# Mutating a nanobody against an aspartate/homoserine dehydrogenase NAD-binding domain protein

The starting design was a 120-residue nanobody that lay across its target, an aspartate/homoserine dehydrogenase NAD-binding domain-containing protein, using CDR2, CDR3 and one face of its framework.

Starting design: EVQLVESGGGLVKPGGSLRLSCAASGFTFSDSHMAWFRQAPGKEREFVSAIYDGDRTSYADSVKGRFTISRDNAKNSLYLQMNSLRAEDTAVYYCAAKETGLSTYPFGYWGQGTLVTVSS

Target: MSQPLNIGIAGLGTVGAGLVRLVTDHGSDLATRAGRAIDITAVSARDKKADRGIDISAIPWHDDPLALAADDGIDVVVELIGGSDGVAKDLCEAAIQNGKHVERHSARRRCCPPGSGNRS

Co-folded model of the target and the binder:
């Protein structure tokens, strides 16, 4: 049985909350197309009490997004905070150091060496 | 039928310790993510600690270093050792479960909770 793809989401703005809803509402379709289940293992965001249209009281929550890089249950960090320096960069670096894959939504944001991924 | 039954709560003085237990049935325990959440009076339920398949663990910042999650797959039991208890740890503690490969978000199985009161 293939293992699920366990993701940690940093940033729950419109894109991040939308990703949670997409996985929740269409998880079976996504699993069929990807060939493996997709699990949202933990999340982190700046304002825990903001209304995002999702129930965060039933997901593991980390106040510090760097804890996603250290969470042993996470294989992939999806970085949706943004910015080329600061916490988003620190998160990407820590995740890579801990052997995790990093996915970024914003074009041309670097958390890896220059030249990565700009044709996706 | 999935059942999660917590026990071990009680009244304890600040600085004291308690060990919570959760007996689980009705699903494949060893293939699940297990977690403790808690809800203090007048507050929203919050994440405390999780243990994943392969016994990998995660902790909320507020309990890291004081609480230890563990499980015994032979007994279908989840544990939370709580040391150095503080008044802010007063809450109803809930055992929660999520089967891997089927659930993408959130924890879907919940116990009824056990009350921990930390008071002088």

Numbering is sequential along each chain and follows no antibody scheme. The binder's F37, R45, F47, F107 and W110 gathered around the target loop from S57 to P60, while its Y52, R56 and S58 met the loop from D71 to G73. In CDR3, K98 formed a salt bridge with target D39, and Y105 nestled among target V20, T24, I40 and I59.

All structures and binding effects here are model predictions, and experiments might show otherwise.

## 1. R56E

R56E appeared highly detrimental to predicted binding. The arginine had rested against target D72 and G73 and hydrogen-bonded to the D72 backbone, whereas the variant could not be placed reliably. Glutamate probably suited this acidic loop poorly, being both shorter and negative.

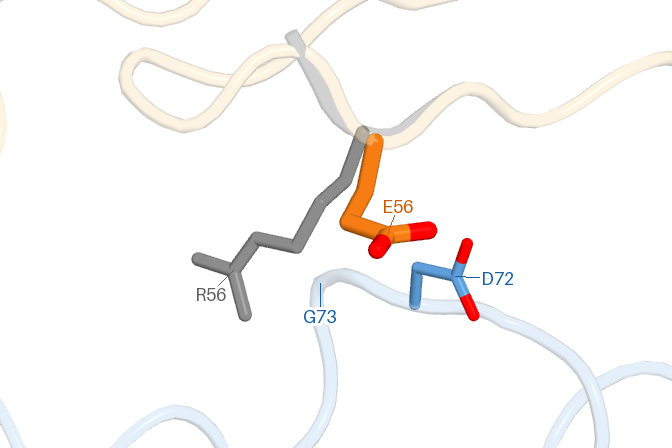
R56E beside target D72 and G73, with the old side chain gray, the new one orange and target residues blue. Each close-up shows one of several predicted models, with close polar atoms joined by dashes; the description keeps to bonds found in a majority of the models.

## 2. R56N

Relative to the running best, still the starting design, R56N seemed to strongly disfavor complex formation in the model. No dependable pose emerged. Since a neutral replacement also fared badly, losing arginine's reach or positive charge probably mattered in itself.

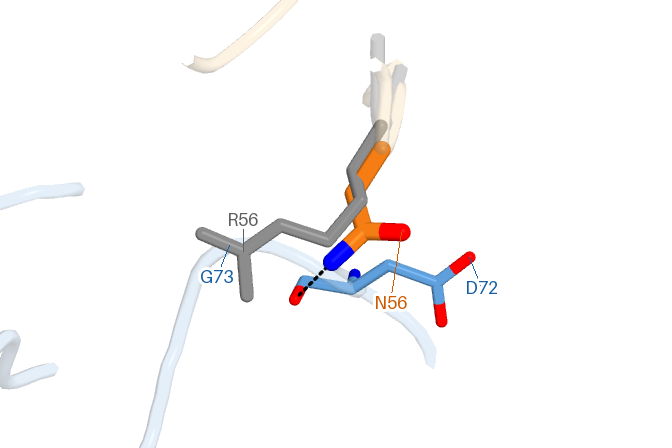
R56N with target D72 and G73.

## 3. Y52V

The Y52V variant showed improved predicted binding and became the running best. Tyrosine had contacted target T41, D71 and G73, with a hydrogen bond to D71; valine touched only G73. Binder S58 also lost its hydrogen bond to target H62, but binder H33, D53 and T100 now reached target D39, Q3 and P4, respectively. The smaller side chain may have let neighboring loops settle closer.

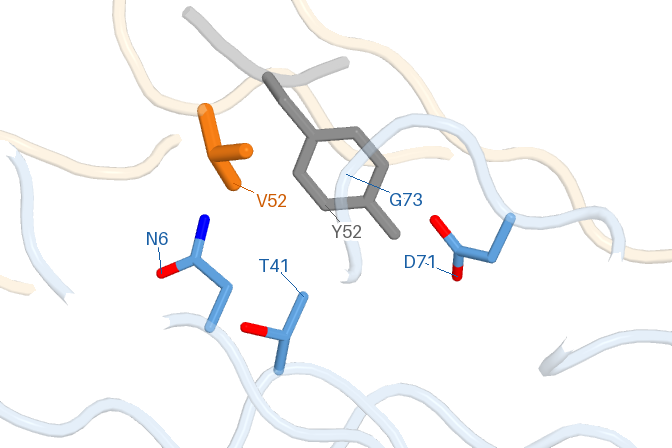
Y52V among target N6, T41, D71 and G73.

## 4. S58F/Y59F/P106Y

With S58F/Y59F/P106Y, recognition of the target was predicted to deteriorate, and the mutations were dropped. F58 traded serine's hydrogen bond to target D71 for broader contact with T41, A42, P60 and D71. Binder position 59 stayed peripheral, and Y106 leaned on target A58. Binder H33 and T100 lost their recently gained contacts, so the added bulk may have disturbed the fit.

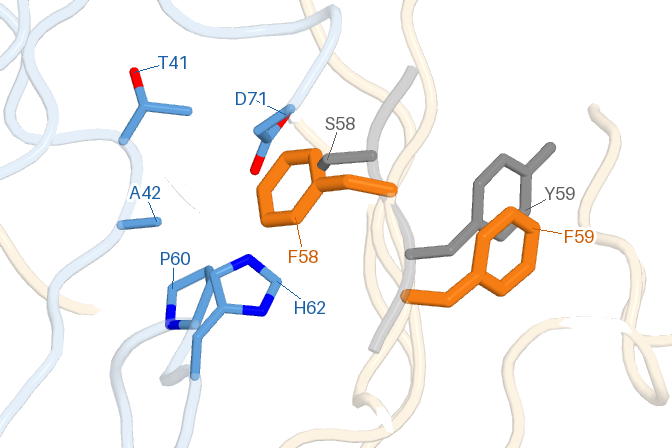
S58F and Y59F near target T41, A42, P60, H62 and D71.

## 5. T100L/S103G/P106H

Predicted binding after T100L/S103G/P106H improved, and all three mutations were carried forward. Leucine kept threonine's contact with target P4, offering the proline ring a more hydrophobic partner. G103 gave up contact with target G27, while H106 met target A58, which proline had only grazed. Binder D53 left target Q3. No single mutation could be credited.

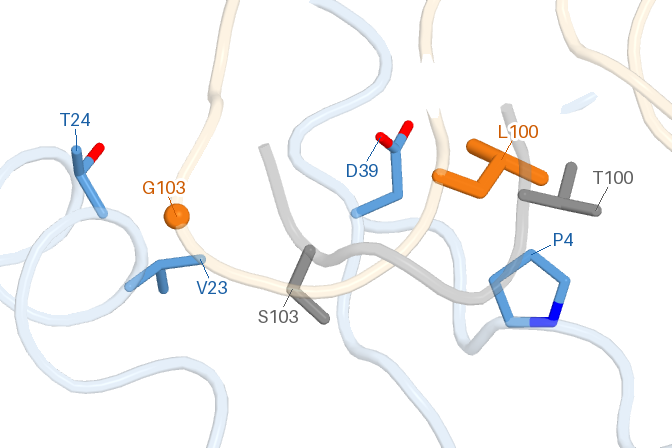
S103G and T100L with target P4, V23, T24 and D39.

## 6. F107Y

F107Y appeared inconsequential for predicted binding and was not kept. Both residues lay against target P60 and made a backbone hydrogen bond with target A58, suggesting that the hydroxyl added little. Binder D53 regained target Q3 as binder L100 lost target P4.

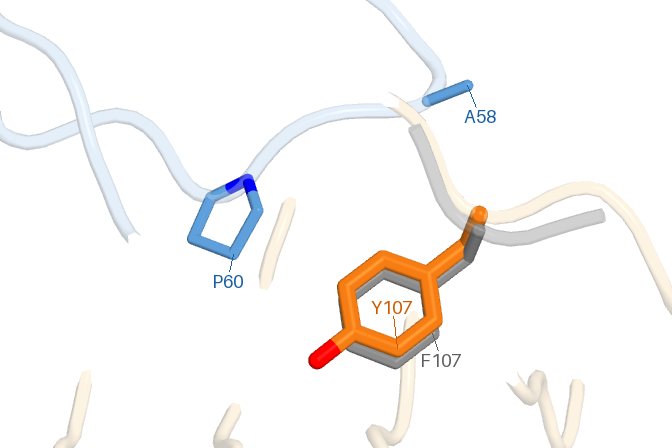
F107Y beside target A58 and P60.

## 7. R56H/K98I/L102Y

Relative to the running best, R56H/K98I/L102Y was predicted to strongly disfavor complex formation. The variant had no trustworthy pose. In the running best, R56 formed a salt bridge with target D75 and K98 with target D39, while binder L102 made no lasting contact. Removing both positive charges was a plausible cause.

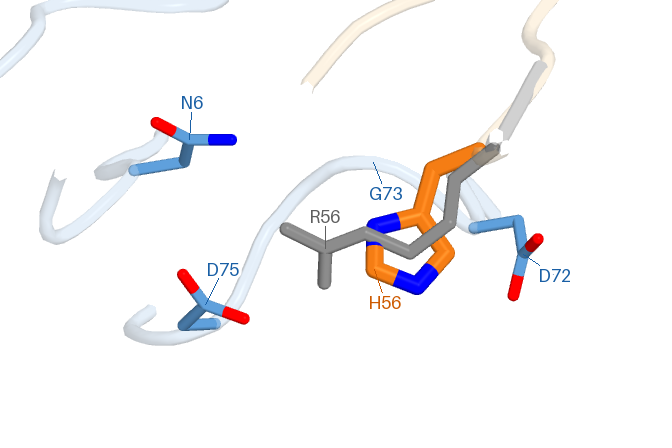
R56H near target N6, D72, G73 and D75.

## 8. H33R/T57Q/E99D

The H33R/T57Q/E99D variant showed improved binding in the model and became the running best. Histidine had hydrogen-bonded to target D39; arginine formed a salt bridge with it, hydrogen-bonded to target N6 and touched P4. Binder position 57 still only skimmed the target, and position 99 stayed out of steady contact. Binder F47 gained target W61 and binder L100 gained target D39, although some other contacts lapsed and binder D61 approached the like-charged target D63. The contacts pointed to R33, but the mutation was not tested alone.

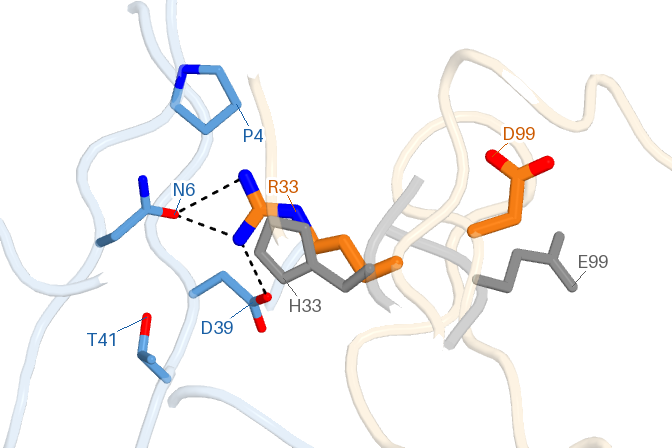
H33R and E99D with target P4, N6, D39 and T41.

## 9. R33Y/Q57T/L100G

With R33Y/Q57T/L100G, recognition was expected to deteriorate sharply. Y33 kept the hydrogen bond to target N6 but could not form a salt bridge with D39, and G100 lost leucine's contacts with target P4 and D39. Binder position 57 remained marginal. The changes at 33 and 100 probably weakened the same patch together.

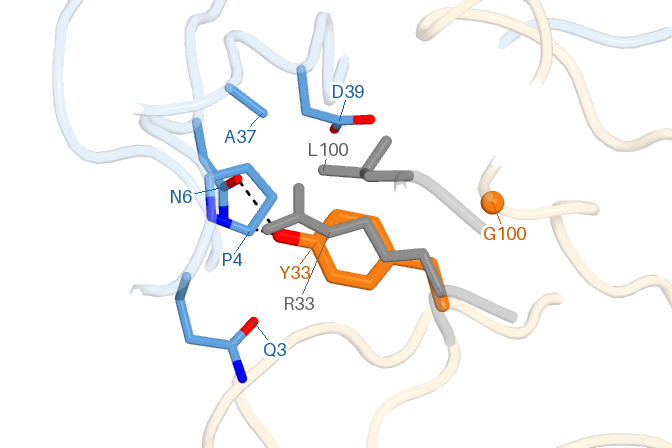
R33Y and L100G near target Q3, P4, N6, A37 and D39.

## 10. R33T/R56Y/Q57R

Computed binding after R33T/R56Y/Q57R deteriorated greatly, and no reliable complex was found. The arginines that had paired with target D39 and D75 were both gone. A new arginine at the binder's peripheral position 57 evidently could not compensate, suggesting that the placement of charge mattered.

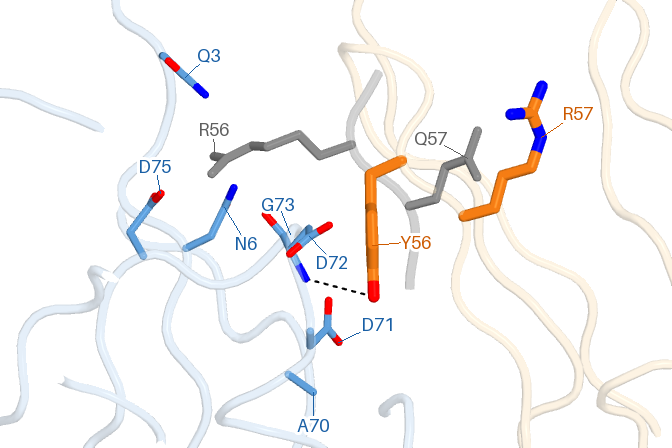
R56Y and Q57R beside target D71, D72, G73 and D75.

## 11. S58M/G103E/H106Y

S58M/G103E/H106Y appeared detrimental to predicted binding. M58 spread over target T41, P60, D71 and G73 but lost serine's hydrogen bond to D71. Binder E103 only brushed the target helix, and Y106 lay on target A58, whereas histidine had by now moved to target T24. Binder L100 and Y105 also shed contacts. As in step 4, extra bulk may have cost packing elsewhere.

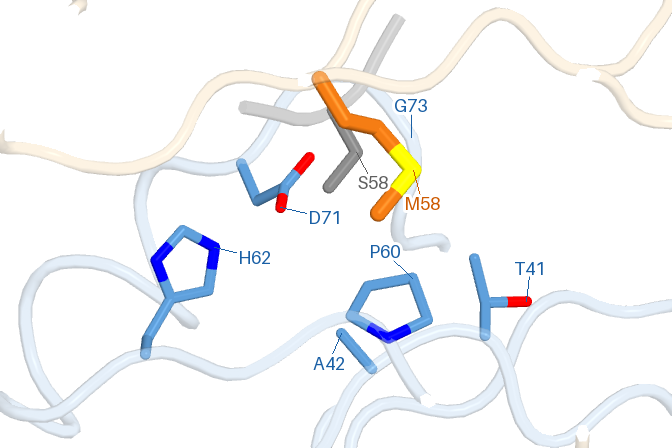
S58M among target T41, P60, D71 and G73.

## 12. D31E/L100I/Y105L

Relative to the running best, D31E/L100I/Y105L seemed to greatly disfavor the modelled complex. Y105 had come to cover target V23, T24, G27, S28, A37 and I38; leucine merely grazed target A37 to D39. Binder I100 lost hold of target P4 and D39, and binder position 31 made no steady contact either way. The loss of CDR3 packing was the likely cause.

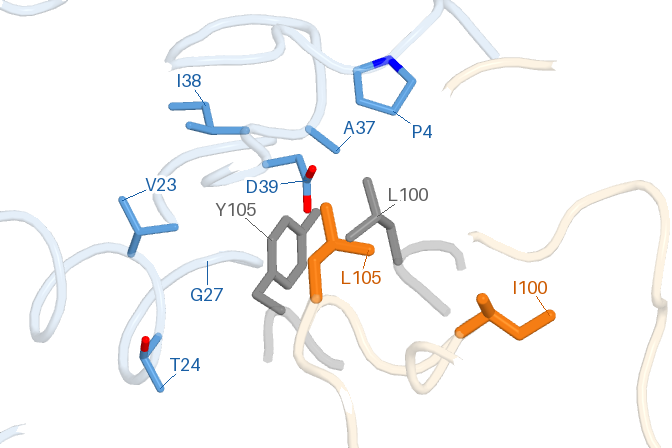
Y105L and L100I with target P4, V23, T24, G27, A37, I38 and D39.

## 13. Y105F

The Y105F variant showed greatly reduced predicted binding. Without its hydroxyl, the ring moved to target V20, I40 and I59, close to where tyrosine had sat in the starting design. The hydroxyl may have favored the newer placement, but it had no evident hydrogen bond there, so the contacts did not fully explain the loss.

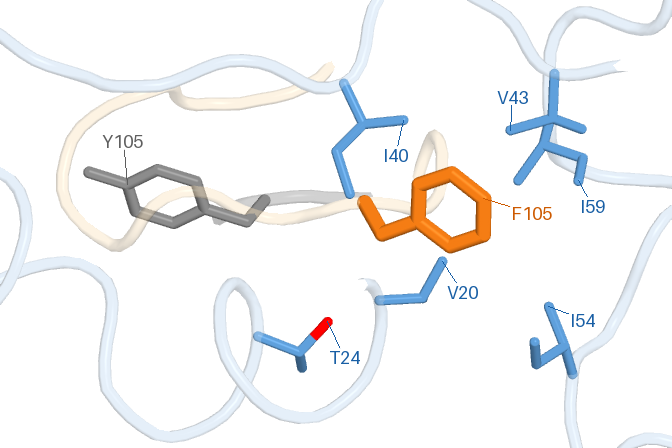
Y105F among target V20, T24, I40, V43, I54 and I59.

## 14. R33G/R56G/F107V

With R33G/R56G/F107V, recognition was predicted to deteriorate severely. The variant found no convincing pose. The glycines removed the salt bridges to target D39 and D75, and valine replaced the ring that had covered target P60. Any of these losses could have contributed.

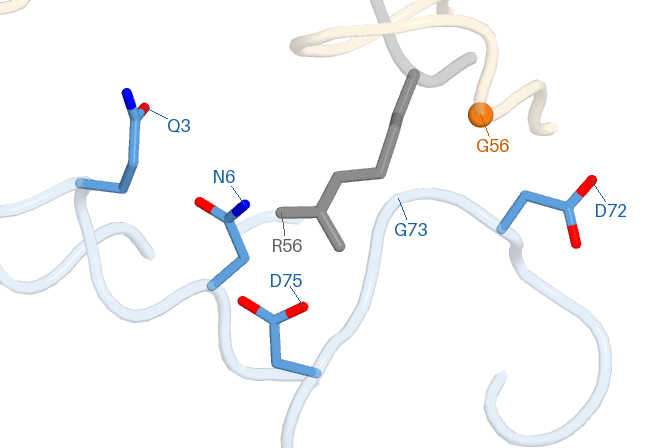
R56G near target Q3, N6, D72, G73 and D75.

## 15. D31W/S58G/K98R

Modelled binding after D31W/S58G/K98R deteriorated sharply. R98 preserved lysine's salt bridge with target D39 and hydrogen bond to the I40 backbone, but no longer packed against D39. Binder G58 lost the hydrogen bond to target D71, and binder W31 found no stable partner. These modest changes did not readily account for so large an effect.

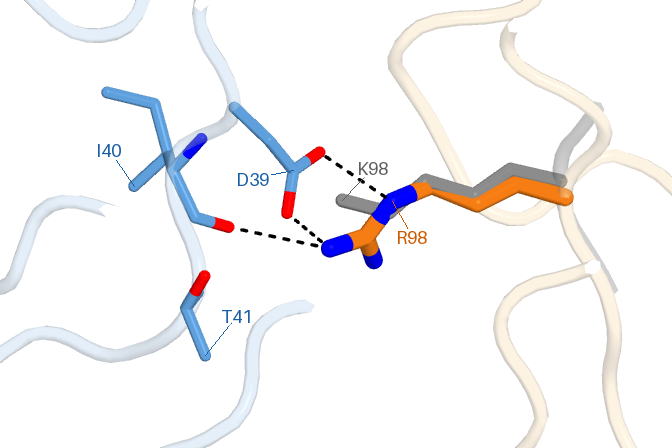
K98R beside target D39, I40 and T41.

## 16. V52S/R56N/F107V

V52S/R56N/F107V appeared highly detrimental to computed binding. S52 lost target G73, N56 touched target D72 without arginine's salt bridge to D75, and V107 let go of target P60. The binder shifted, and a new salt bridge from its E46 to target K48 apparently did not make up for the lost anchors.

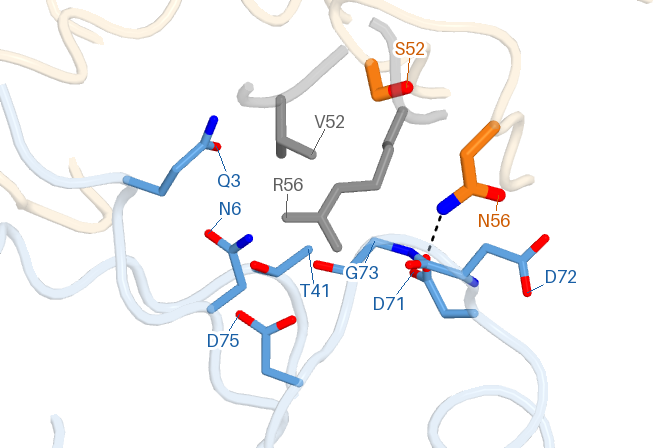
R56N and V52S with target T41, D71, D72, G73 and D75.

## 17. R33Y/D53R/S58H

Relative to the running best, R33Y/D53R/S58H was predicted to strongly disfavor complex formation. Y33 again lacked the salt bridge to target D39. R53 gave up aspartate's hydrogen bond to target N6 and paired with target D75, but also came near the positive target R36. Binder H58 kept a hydrogen bond to target D71. The lost pairing and added repulsion may have outweighed the new contacts.

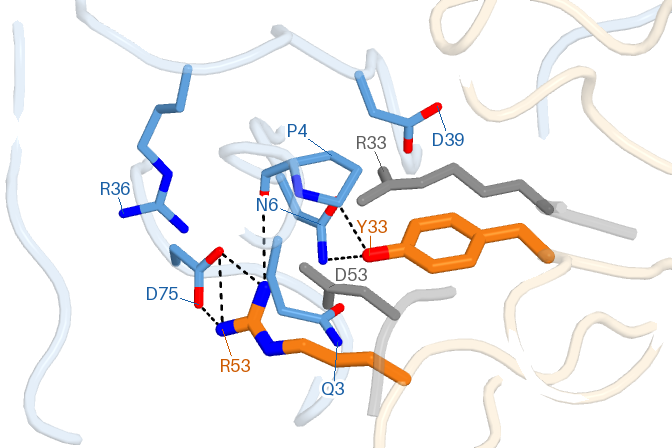
R33Y and D53R near target Q3, P4, N6, R36, D39 and D75.

## 18. R56H

The R56H variant showed reduced predicted binding. Histidine lay against target D72 and G73 but made no salt bridge to D75, and binder Y105 lost target T24. Together with steps 1 and 2, this suggested that the acidic loop favored a long, positive side chain over contact alone.

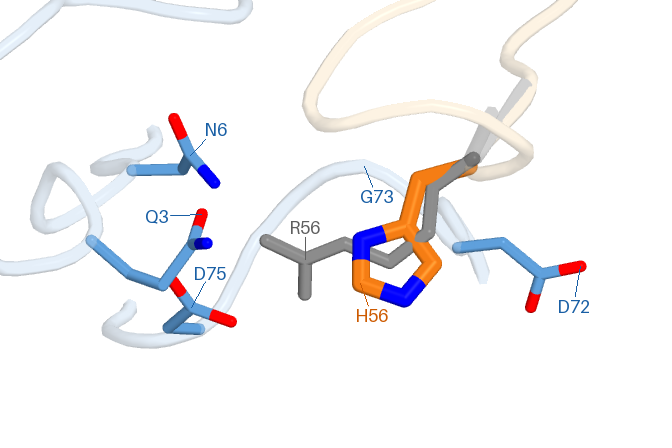
R56H beside target Q3, N6, D72, G73 and D75.

## 19. R33K/L100I/G103S

With R33K/L100I/G103S, recognition was expected to deteriorate. K33 kept the bonds to target N6 and D39 but no longer touched P4. As in step 12, I100 lost leucine's contacts, perhaps because it branches closer to the backbone. Binder S103 only skimmed the target helix, and binder S58 lost its hydrogen bond to target D71. Conserving charge and hydrophobicity was apparently not enough.

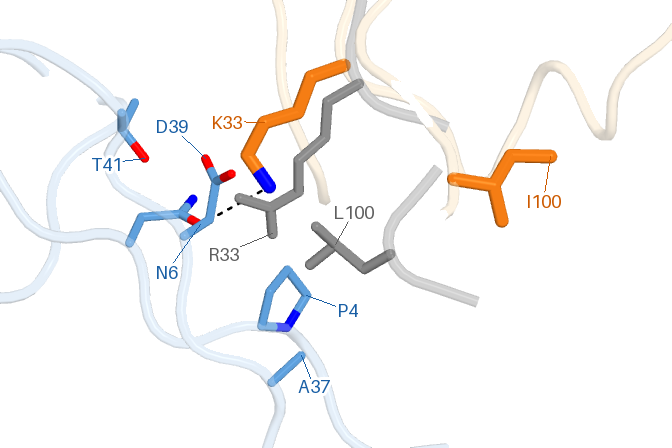
R33K and L100I with target P4, N6, A37, D39 and T41.

## The best design and what the target favors

The best design came from step 8 and was predicted to bind far better than the start. It carried H33R/Y52V/T57Q/E99D/T100L/S103G/P106H.

Final design: EVQLVESGGGLVKPGGSLRLSCAASGFTFSDSRMAWFRQAPGKEREFVSAIVDGDRQSYADSVKGRFTISRDNAKNSLYLQMNSLRAEDTAVYYCAAKDLGLGTYHFGYWGQGTLVTVSS

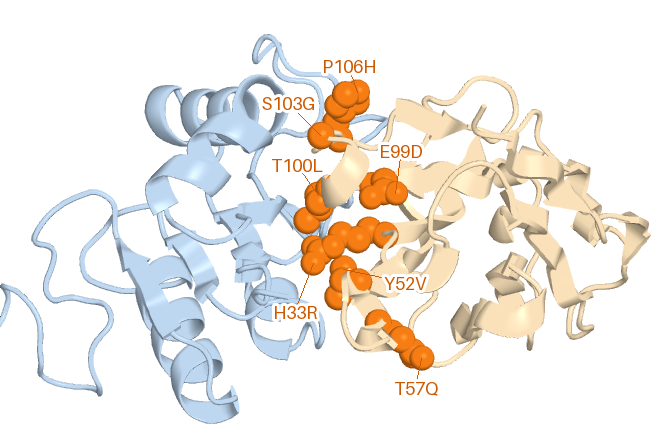
The whole final complex, with the target pale blue, the binder pale orange and side chains that differ from the start as orange spheres.

The predictions favored well-placed positive side chains facing the target's aspartates: binder R56 at target D75, and binder R33 and K98 at target D39. They also favored tyrosine at binder position 105, against the target helix around T24, and valine over tyrosine at 52, beside target G73. Single mutations supported the choices at 52, 56 and 105, and showed that either phenylalanine or tyrosine at 107 could cover target P60. Support for R33, K98, a leucine at 100 over target P4 and a serine at 58 bonded to target D71 came only from combined mutations and was less certain.

The predictions disfavored replacing binder R56 or Y105, even with histidine or phenylalanine, respectively. Combinations that removed the charge at binder position 33 or 98, enlarged 58, shrank 107 or put isoleucine or glycine at 100 also fared worse.